Interviewer: The starting design is a 63-residue minibinder: MTYVERVRERYNSEAMDELLDKLEASLGAEELDRLAASPSFVSYVKFAYYYDLDVVEVIRKAN

Its target is the damage-inducible protein DinB from Bacillales: MTHYAKNMYDFHAWANQTLINRLKELPEGVYEQEVQSVFPTVAKVLEHIYMVDQSWLLILQGMDMQAAMDETWQQEKKITGKSLEEVEQLYAEMVEQFRAFLSQEEDLERRIVLDNPYTRVRDTSLAEIIMQVVNHGTYHRGNITAMLRQMGYPSVMTEYALYWYTN

Computed backbone of the complex, before any changes:
Amino acid sequence: MTHYAKNMYDFHAWANQTLINRLKELPEGVYEQEVQSVFPTVAKVLEHIYMVDQSWLLILQGMDMQAAMDETWQQEKKITGKSLEEVEQLYAEMVEQFRAFLSQEEDLERRIVLDNPYTRVRDTSLAEIIMQVVNHGTYHRGNITAMLRQMGYPSVMTEYALYWYTN
Amino acid sequence: MTYVERVRERYNSEAMDELLDKLEASLGAEELDRLAASPSFVSYVKFAYYYDLDVVEVIRKAN
Repeated sequence: MTHYAKNMYDFHAWANQTLINRLKELPEGVYEQEVQSVFPTVAKVLEHIYMVDQSWLLILQGMDMQAAMDETWQQEKKITGKSLEEVEQLYAEMVEQFRAFLSQEEDLERRIVLDNPYTRVRDTSLAEIIMQVVNHGTYHRGNITAMLRQMGYPSVMTEYALYWYTN
Repeated sequence: MTYVERVRERYNSEAMDELLDKLEASLGAEELDRLAASPSFVSYVKFAYYYDLDVVEVIRKAN
């Protein structure tokens, strides 16, 4: 039996890969095509998701929030400006890192303290952090779907209920 | 060199430059540079990025 957070992370990984597969089907330039939206391109959205996911992974592994943000920001060039194929590889490596963490963790209900200059100190569980990762990814995949439609392209279904039938 | 220019050079970052551009467009270069003199400025900009917050609102509330 799998903890619900582990299953939700698997959904998140599947949804990201499903969207990347759709992007590979679209004309070459769509990935970096500028659109007037919250991000200027689909590439920037995927880069943003990657950086935020990496920051949460460091926090899950015990790094304080400010240090995690600083570390992932220093690594920005790892993901920015890369081709869709390179981004796909980086996402696959990140999924392996998340799964390694989840396989080692014995208690996803254990709590840690999140402290940052904008919010107050917060006590939260590892499972809640995984749910934030999943929710944040879902939010931005919705943005990508809207951006693709503005460009004249259908996206692909990445709804959680669909995941039940593909796995 | 302005404080904003120092930030752009220090980070050499597309994500940071896009956030600074948005701030400059909303606040104007002079006001932004005044705010950028704060030692915590960059931390608030990064926080806005990671939490998908309006960076203009975050910077204004921090001051």

How does the binder sit?

Designer: All structures and binding outcomes here are computed, not measured. The binder's fourth helix lies against target Met51, Met69 and Trp73, and the following loop reaches a cluster of target histidines. The second helix meets target Lys44, Trp73 and Glu76, while the fifth touches target Tyr118. This design is our template until one is predicted to bind better.

Interviewer: What happens with asparagine in place of both Tyr49 and Tyr51?

Designer: Predicted binding is greatly reduced. Binder Tyr49 hydrogen-bonds to target His48 and rests against Met51 and Trp73, while binder Tyr51 covers target Trp56 and Met65. Small polar side chains probably cannot cover those surfaces, but the mutant cannot be placed reliably, and neither mutation is isolated.

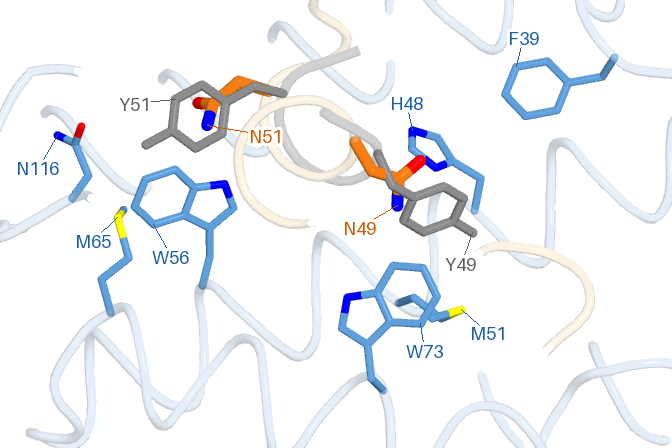
Asparagine in place of Tyr49 and Tyr51 near target His48, Trp56 and Trp73, with old side chains gray, new ones orange and target residues blue. Only one of the repeated predictions is pictured each time, with dashes for its possible hydrogen bonds; the discussion ignores those that don't recur across predictions.

Interviewer: And phenylalanine in place of Leu53?

Designer: Predicted binding is unchanged. Either hydrophobic side chain leans on target Tyr118 from the binder's loop, and the template keeps leucine.

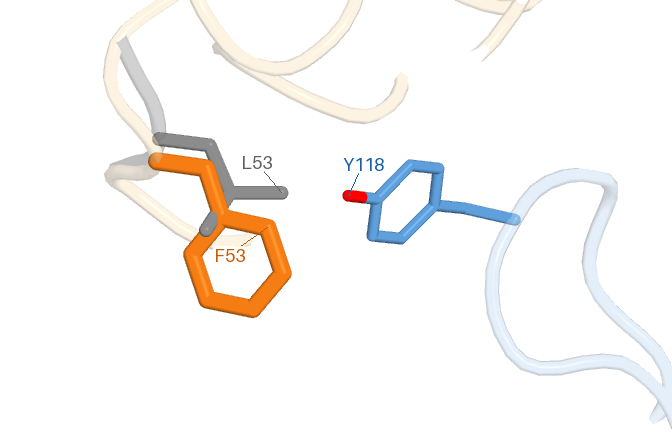
Phenylalanine in place of Leu53, beside target Tyr118.

Interviewer: Tryptophan in place of Tyr44, with isoleucine in place of Val58?

Designer: The modelled interface is about as good as before. Tryptophan keeps the contact with target Pro117 and adds Tyr118, which isoleucine touches just as valine does. Binder Leu53 loses its hold on that tyrosine, so contacts may simply be traded.

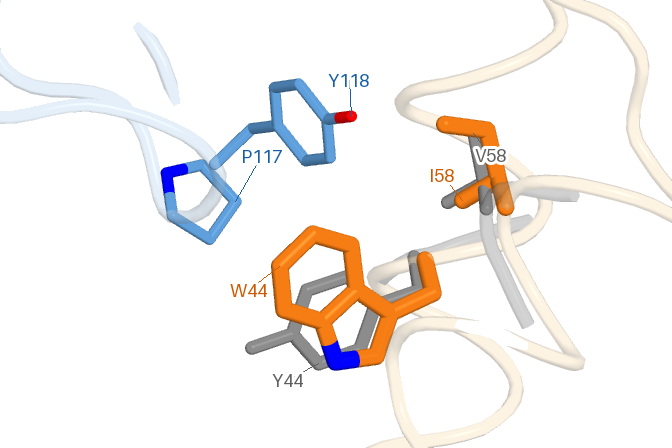
Tryptophan in place of Tyr44 and isoleucine in place of Val58, with target Pro117 and Tyr118.

Interviewer: What about glutamate in place of Tyr51 and tyrosine in place of Lys61?

Designer: That design is predicted to bind worse. Glutamate gives up the packing against target Trp56 and only grazes Met65 and Asn116, although the new Tyr61 settles against target Tyr118. A charge beside a hydrophobic patch is a plausible cause, though the mutations come together.

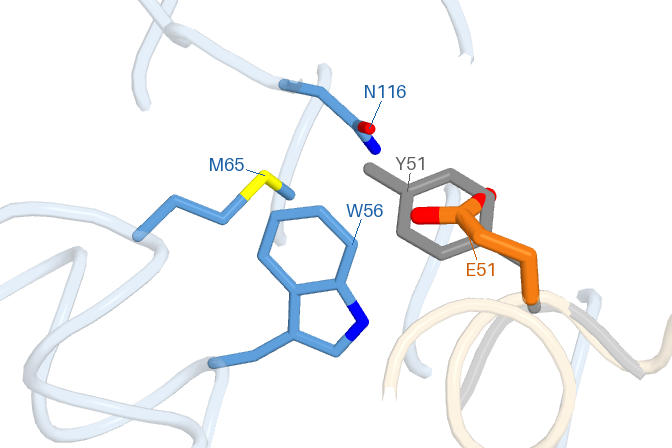
Glutamate in place of Tyr51, near target Trp56, Met65 and Asn116.

Interviewer: Leucine in place of Asp52, plus valine in place of Leu53?

Designer: The pair is predicted to destabilize the complex severely. Binder Asp52 hydrogen-bonds to target His48, His136 and His140, and Leu53 touches target Tyr118. No dependable arrangement emerges for the mutant. Leucine's side chain cannot make those hydrogen bonds, which may be the main cost.

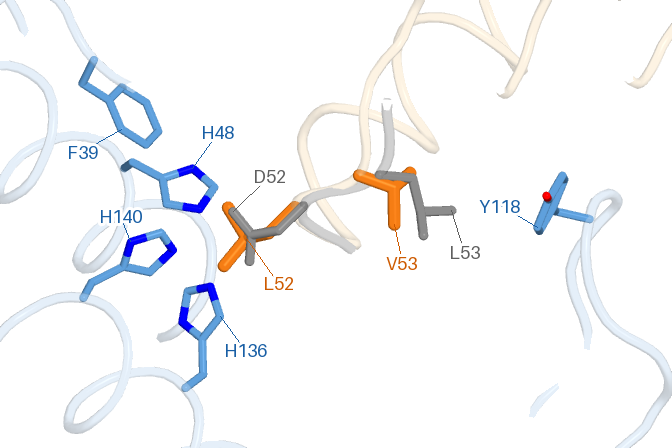
Leucine in place of Asp52 and valine in place of Leu53, overlaid on the template's pose near target His48, Tyr118, His136 and His140.

Interviewer: Methionine in place of Tyr44 and valine in place of Lys61?

Designer: Predicted binding stays level. Position 44 trades target Pro117 for Tyr118, and position 61 gives up only a glancing contact with that tyrosine.

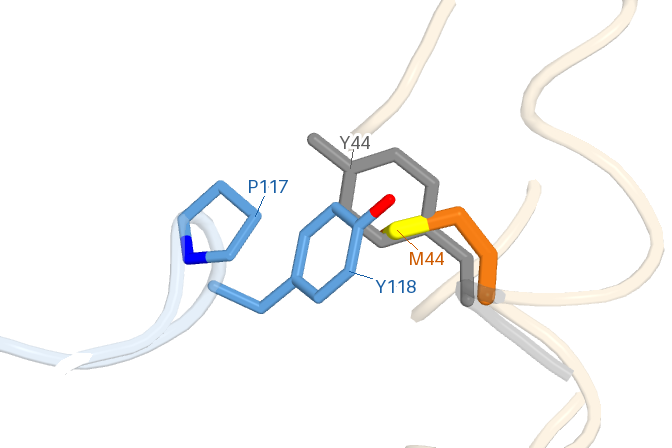
Methionine in place of Tyr44, with target Pro117 and Tyr118.

Interviewer: What does glutamate in place of Lys61 do?

Designer: It leaves predicted binding much the same. Both side chains merely brush target Tyr118, suggesting that charge matters little here.

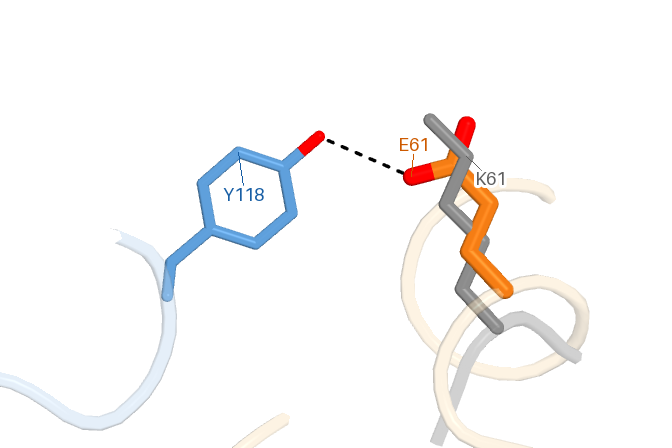
Glutamate in place of Lys61, near target Tyr118.

Interviewer: Valine in place of Ala15, together with methionine in place of Tyr50?

Designer: The modelled interface improves, and this becomes the template. Valine keeps alanine's contact with target Trp73 and its backbone hydrogen bond to Glu76, and adds packing against Glu76. Methionine loses tyrosine's hydrogen bonds but still nestles among target Met51, Val52, Met69 and Trp73, a surface that plausibly suits a flexible nonpolar chain. Binder Glu18 also gains a salt bridge to target Lys44. Either mutation could be responsible.

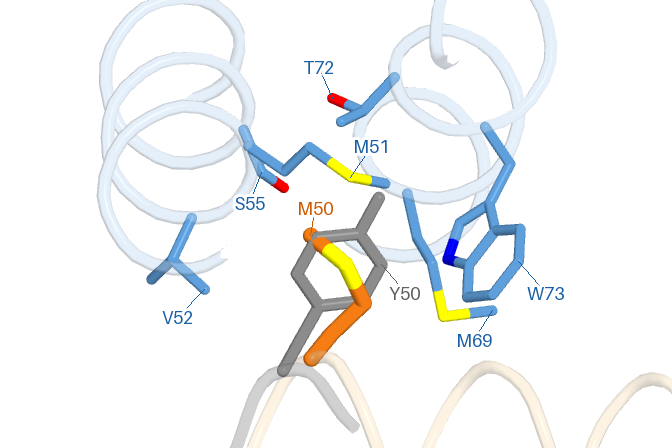
Methionine in place of Tyr50, among target Met51, Val52, Met69 and Trp73.

Interviewer: And valine in place of Phe47?

Designer: It is predicted to bind better and is carried forward. Valine retains target Met69, Asn116 and Tyr118, while binder Ser43 takes over the contact with Pro117. Binder Met50 shifts from target Val52 toward Ser55 and Trp56, so the smaller residue may let the helix seat more comfortably.

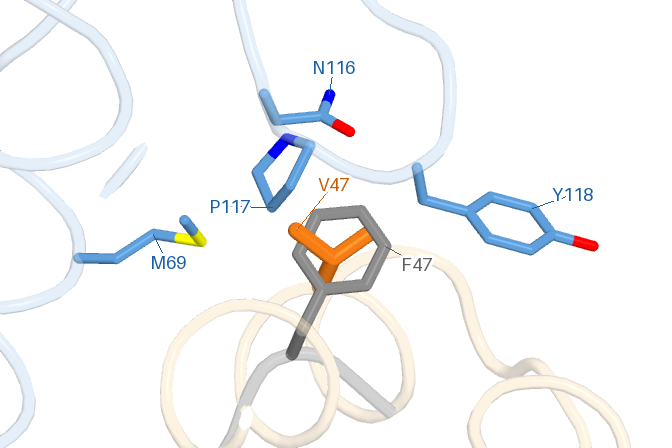
Valine in place of Phe47, with target Met69, Asn116, Pro117 and Tyr118.

Interviewer: How about tyrosine in place of Lys46 and methionine in place of Val58?

Designer: The modelled interface deteriorates sharply. Binder Lys46 forms a salt bridge with target Asp70 and lies along Met69 and Trp73. The mutant docks differently, with its new tyrosine against target Val38, Phe39, Tyr139 and Asn143, and its methionine lacking a consistent partner. Losing the bridge may help dislodge it.

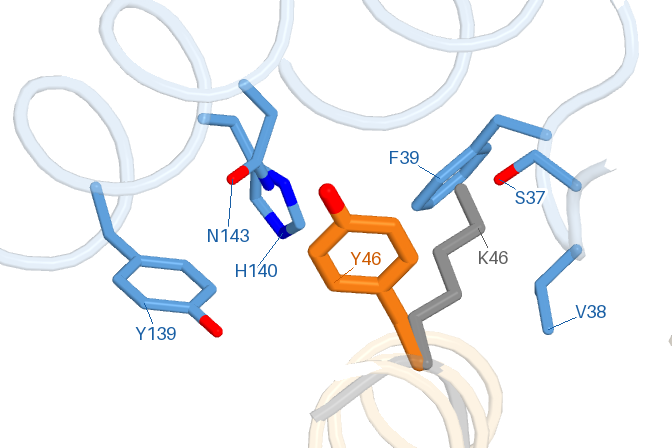
Tyrosine in place of Lys46 near target Val38, Phe39, Tyr139 and Asn143, with the old binder overlaid on the new pose.

Interviewer: Arginine in place of both Met16 and Lys46?

Designer: Predicted binding is much reduced. The local contacts hardly explain it, since both arginines still touch target Trp73 and the bridge to Asp70 survives. Elsewhere, binder Asn12 and Val15 lose backbone hydrogen bonds to target Lys77 and Glu76, and Glu18 loses its bridge to target Lys44.

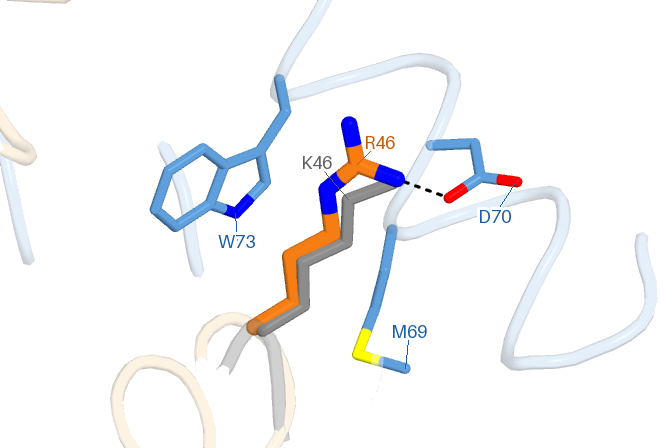
Arginine in place of Lys46, with target Met69, Asp70 and Trp73.

Interviewer: Glutamate in place of Tyr11, with leucine in place of Tyr51?

Designer: Together they are predicted to stabilize the complex, and both enter the template. Position 11 lets go of target Trp73. Position 51, previously against target Trp56 and Thr119, now just skims Trp56, Met65 and Tyr118. These lighter contacts do not account for the gain.

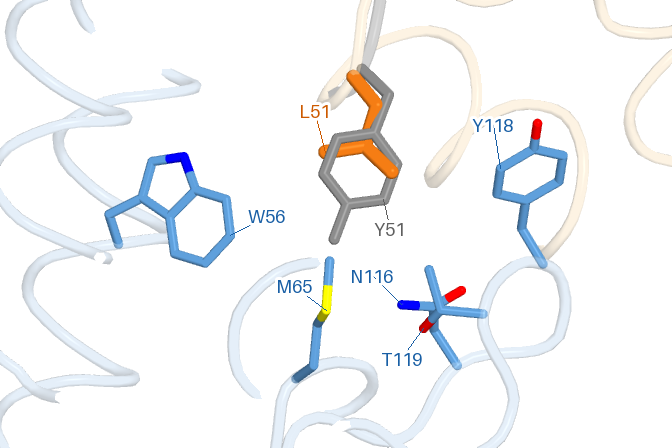
Leucine in place of Tyr51, near target Trp56, Met65, Tyr118 and Thr119.

Interviewer: Asparagine in place of Tyr44 and alanine in place of Val47?

Designer: Predicted binding is essentially unchanged. Asparagine leaves target Pro117 to hydrogen-bond with Tyr118, the only one of valine's partners that alanine keeps. Binder Lys46 loses its salt bridge but gains a backbone hydrogen bond to target Trp73, so gains and losses may cancel.

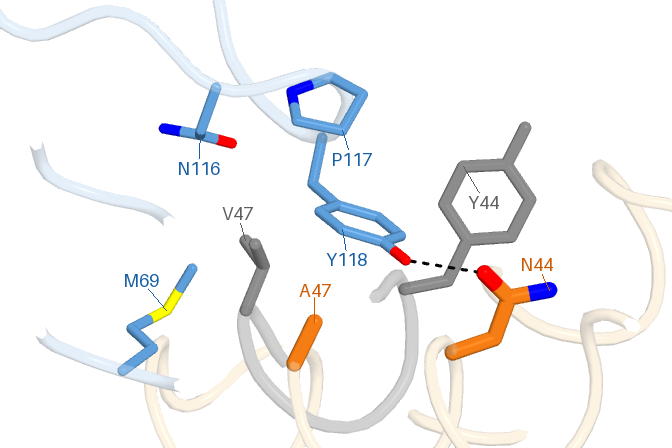
Alanine in place of Val47 and asparagine in place of Tyr44, with target Met69, Asn116, Pro117 and Tyr118.

Interviewer: What about tryptophan in place of Glu18 and alanine in place of Leu19?

Designer: The design is predicted to bind about equally well. The bridge to target Lys44 and leucine's contact with target Trp73 disappear, perhaps offset by the new tryptophan resting on target Phe39 and Pro40.

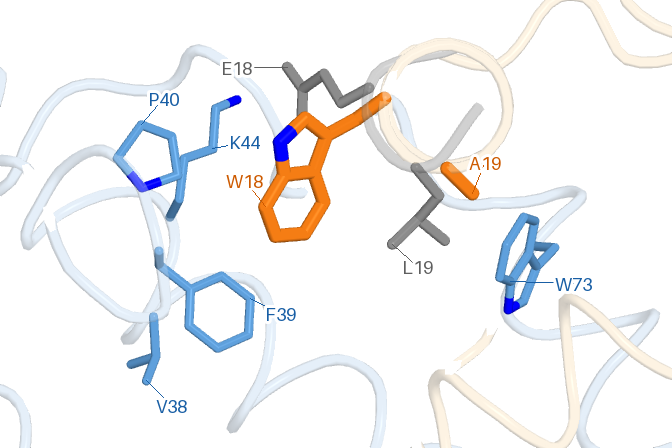
Tryptophan in place of Glu18 and alanine in place of Leu19, near target Phe39, Pro40, Lys44 and Trp73.

Interviewer: Lysine in place of Ser43?

Designer: The modelled interface holds steady. Serine only grazes target Gln66 and Pro117, and the longer lysine lies against Gln66 without evident benefit.

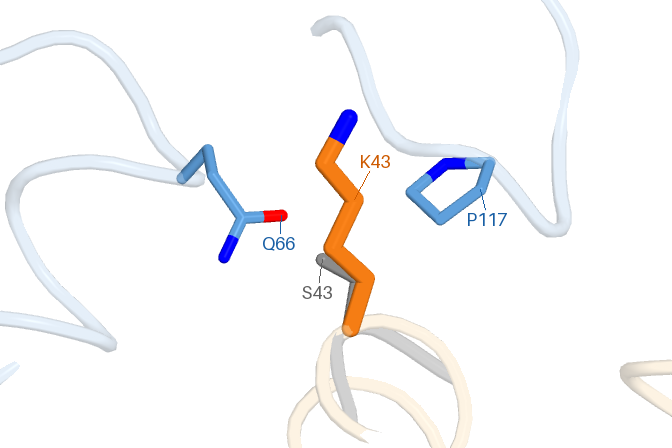
Lysine in place of Ser43, with target Gln66 and Pro117.

Interviewer: And arginine in place of Lys46 by itself?

Designer: Predicted binding is reduced. Arginine preserves the bridge to target Asp70 and the contact with Trp73, although binder Leu19 loses touch with that tryptophan. Positive charge alone seems insufficient, and lysine's slimmer shape may fit better.

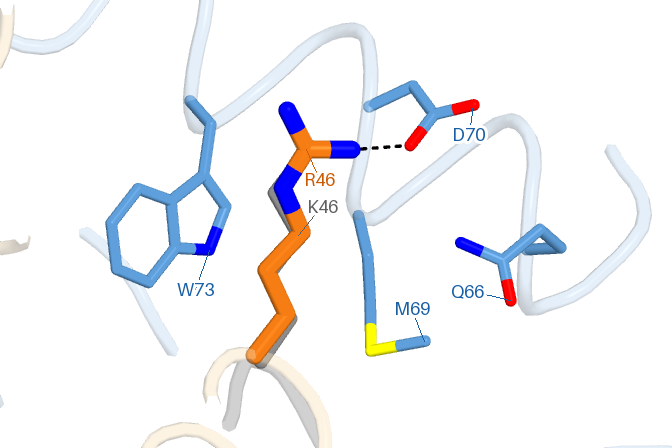
Arginine in place of Lys46, near target Gln66, Met69, Asp70 and Trp73.

Interviewer: Aspartate in place of Lys46, with glutamine in place of Asp52?

Designer: This design is predicted to bind far worse, and its placement is uncertain. Aspartate would face target Asp70 with a like charge, while glutamine removes the carboxylate that engages the target's histidines. Either could be costly.

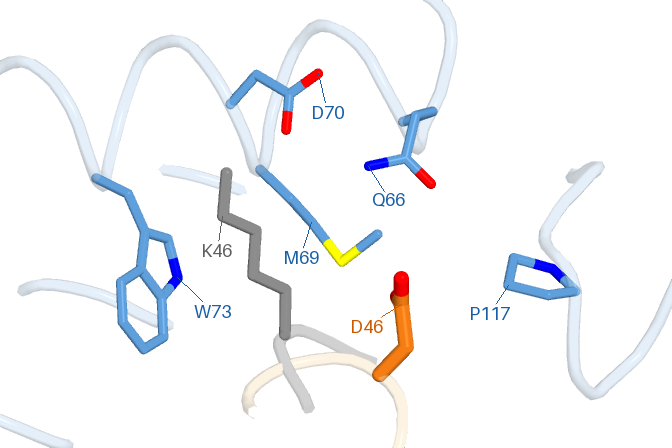
Aspartate in place of Lys46, overlaid on the template's pose near target Met69, Asp70 and Trp73.

Interviewer: Leucine in place of Tyr44 and lysine in place of Arg60?

Designer: There is no appreciable change in predicted binding. Leucine keeps target Pro117 and picks up Tyr118 as binder Val47 releases it. Neither residue at position 60 consistently reaches the target.

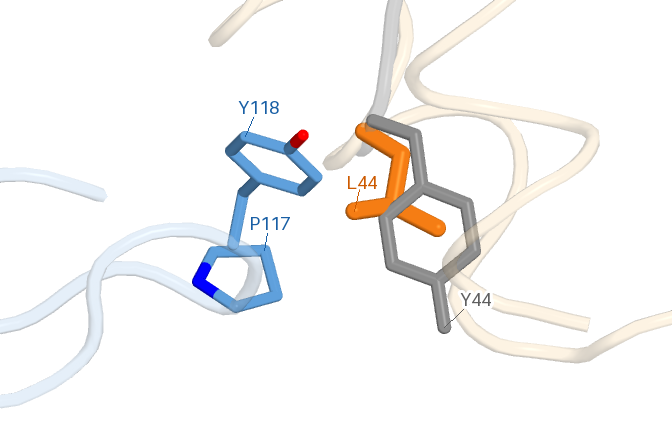
Leucine in place of Tyr44, with target Pro117 and Tyr118.

Interviewer: Which design ranks highest overall?

Designer: The one carrying Glu11, Val15, Val47, Met50 and Leu51. It has a confidently modelled interface and is predicted to bind far better than the start: MTYVERVRERENSEVMDELLDKLEASLGAEELDRLAASPSFVSYVKVAYMLDLDVVEVIRKAN

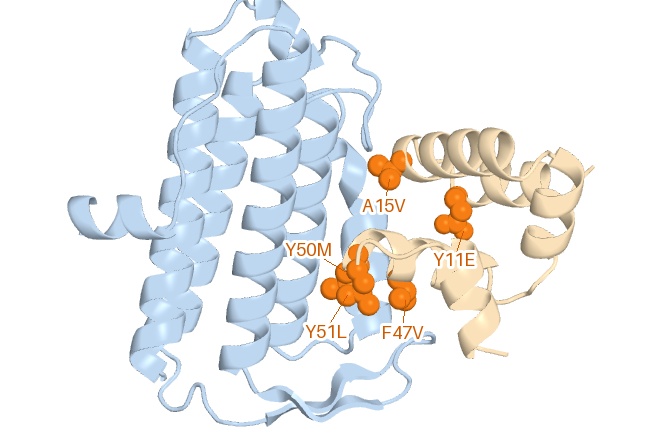
The whole final complex, with the target pale blue, the binder pale orange and side chains that differ from the start as orange spheres.

Interviewer: So what does this target want from a binder?

Designer: The predictions favor aspartate at binder position 52, facing target His48, His136 and His140, and lysine at 46, beside target Asp70 and Trp73. Between them, they favor tyrosine at 49 for hydrogen bonding and packing, a compact hydrophobic residue such as valine at 47, and nonpolar methionine and leucine at 50 and 51. On the second helix, valine at 15 covers target Trp73, with nearby glutamates pairing with target Lys44. Of these preferences, only those at 46 and 47 rest on single mutations.

Binder positions 43, 44, 60 and 61 appear tolerant, and extra contact with target Tyr118 brings no evident gain. The predictions argue against arginine, tyrosine or aspartate at 46, asparagine at 49, asparagine or glutamate at 51, and giving up the aspartate at 52.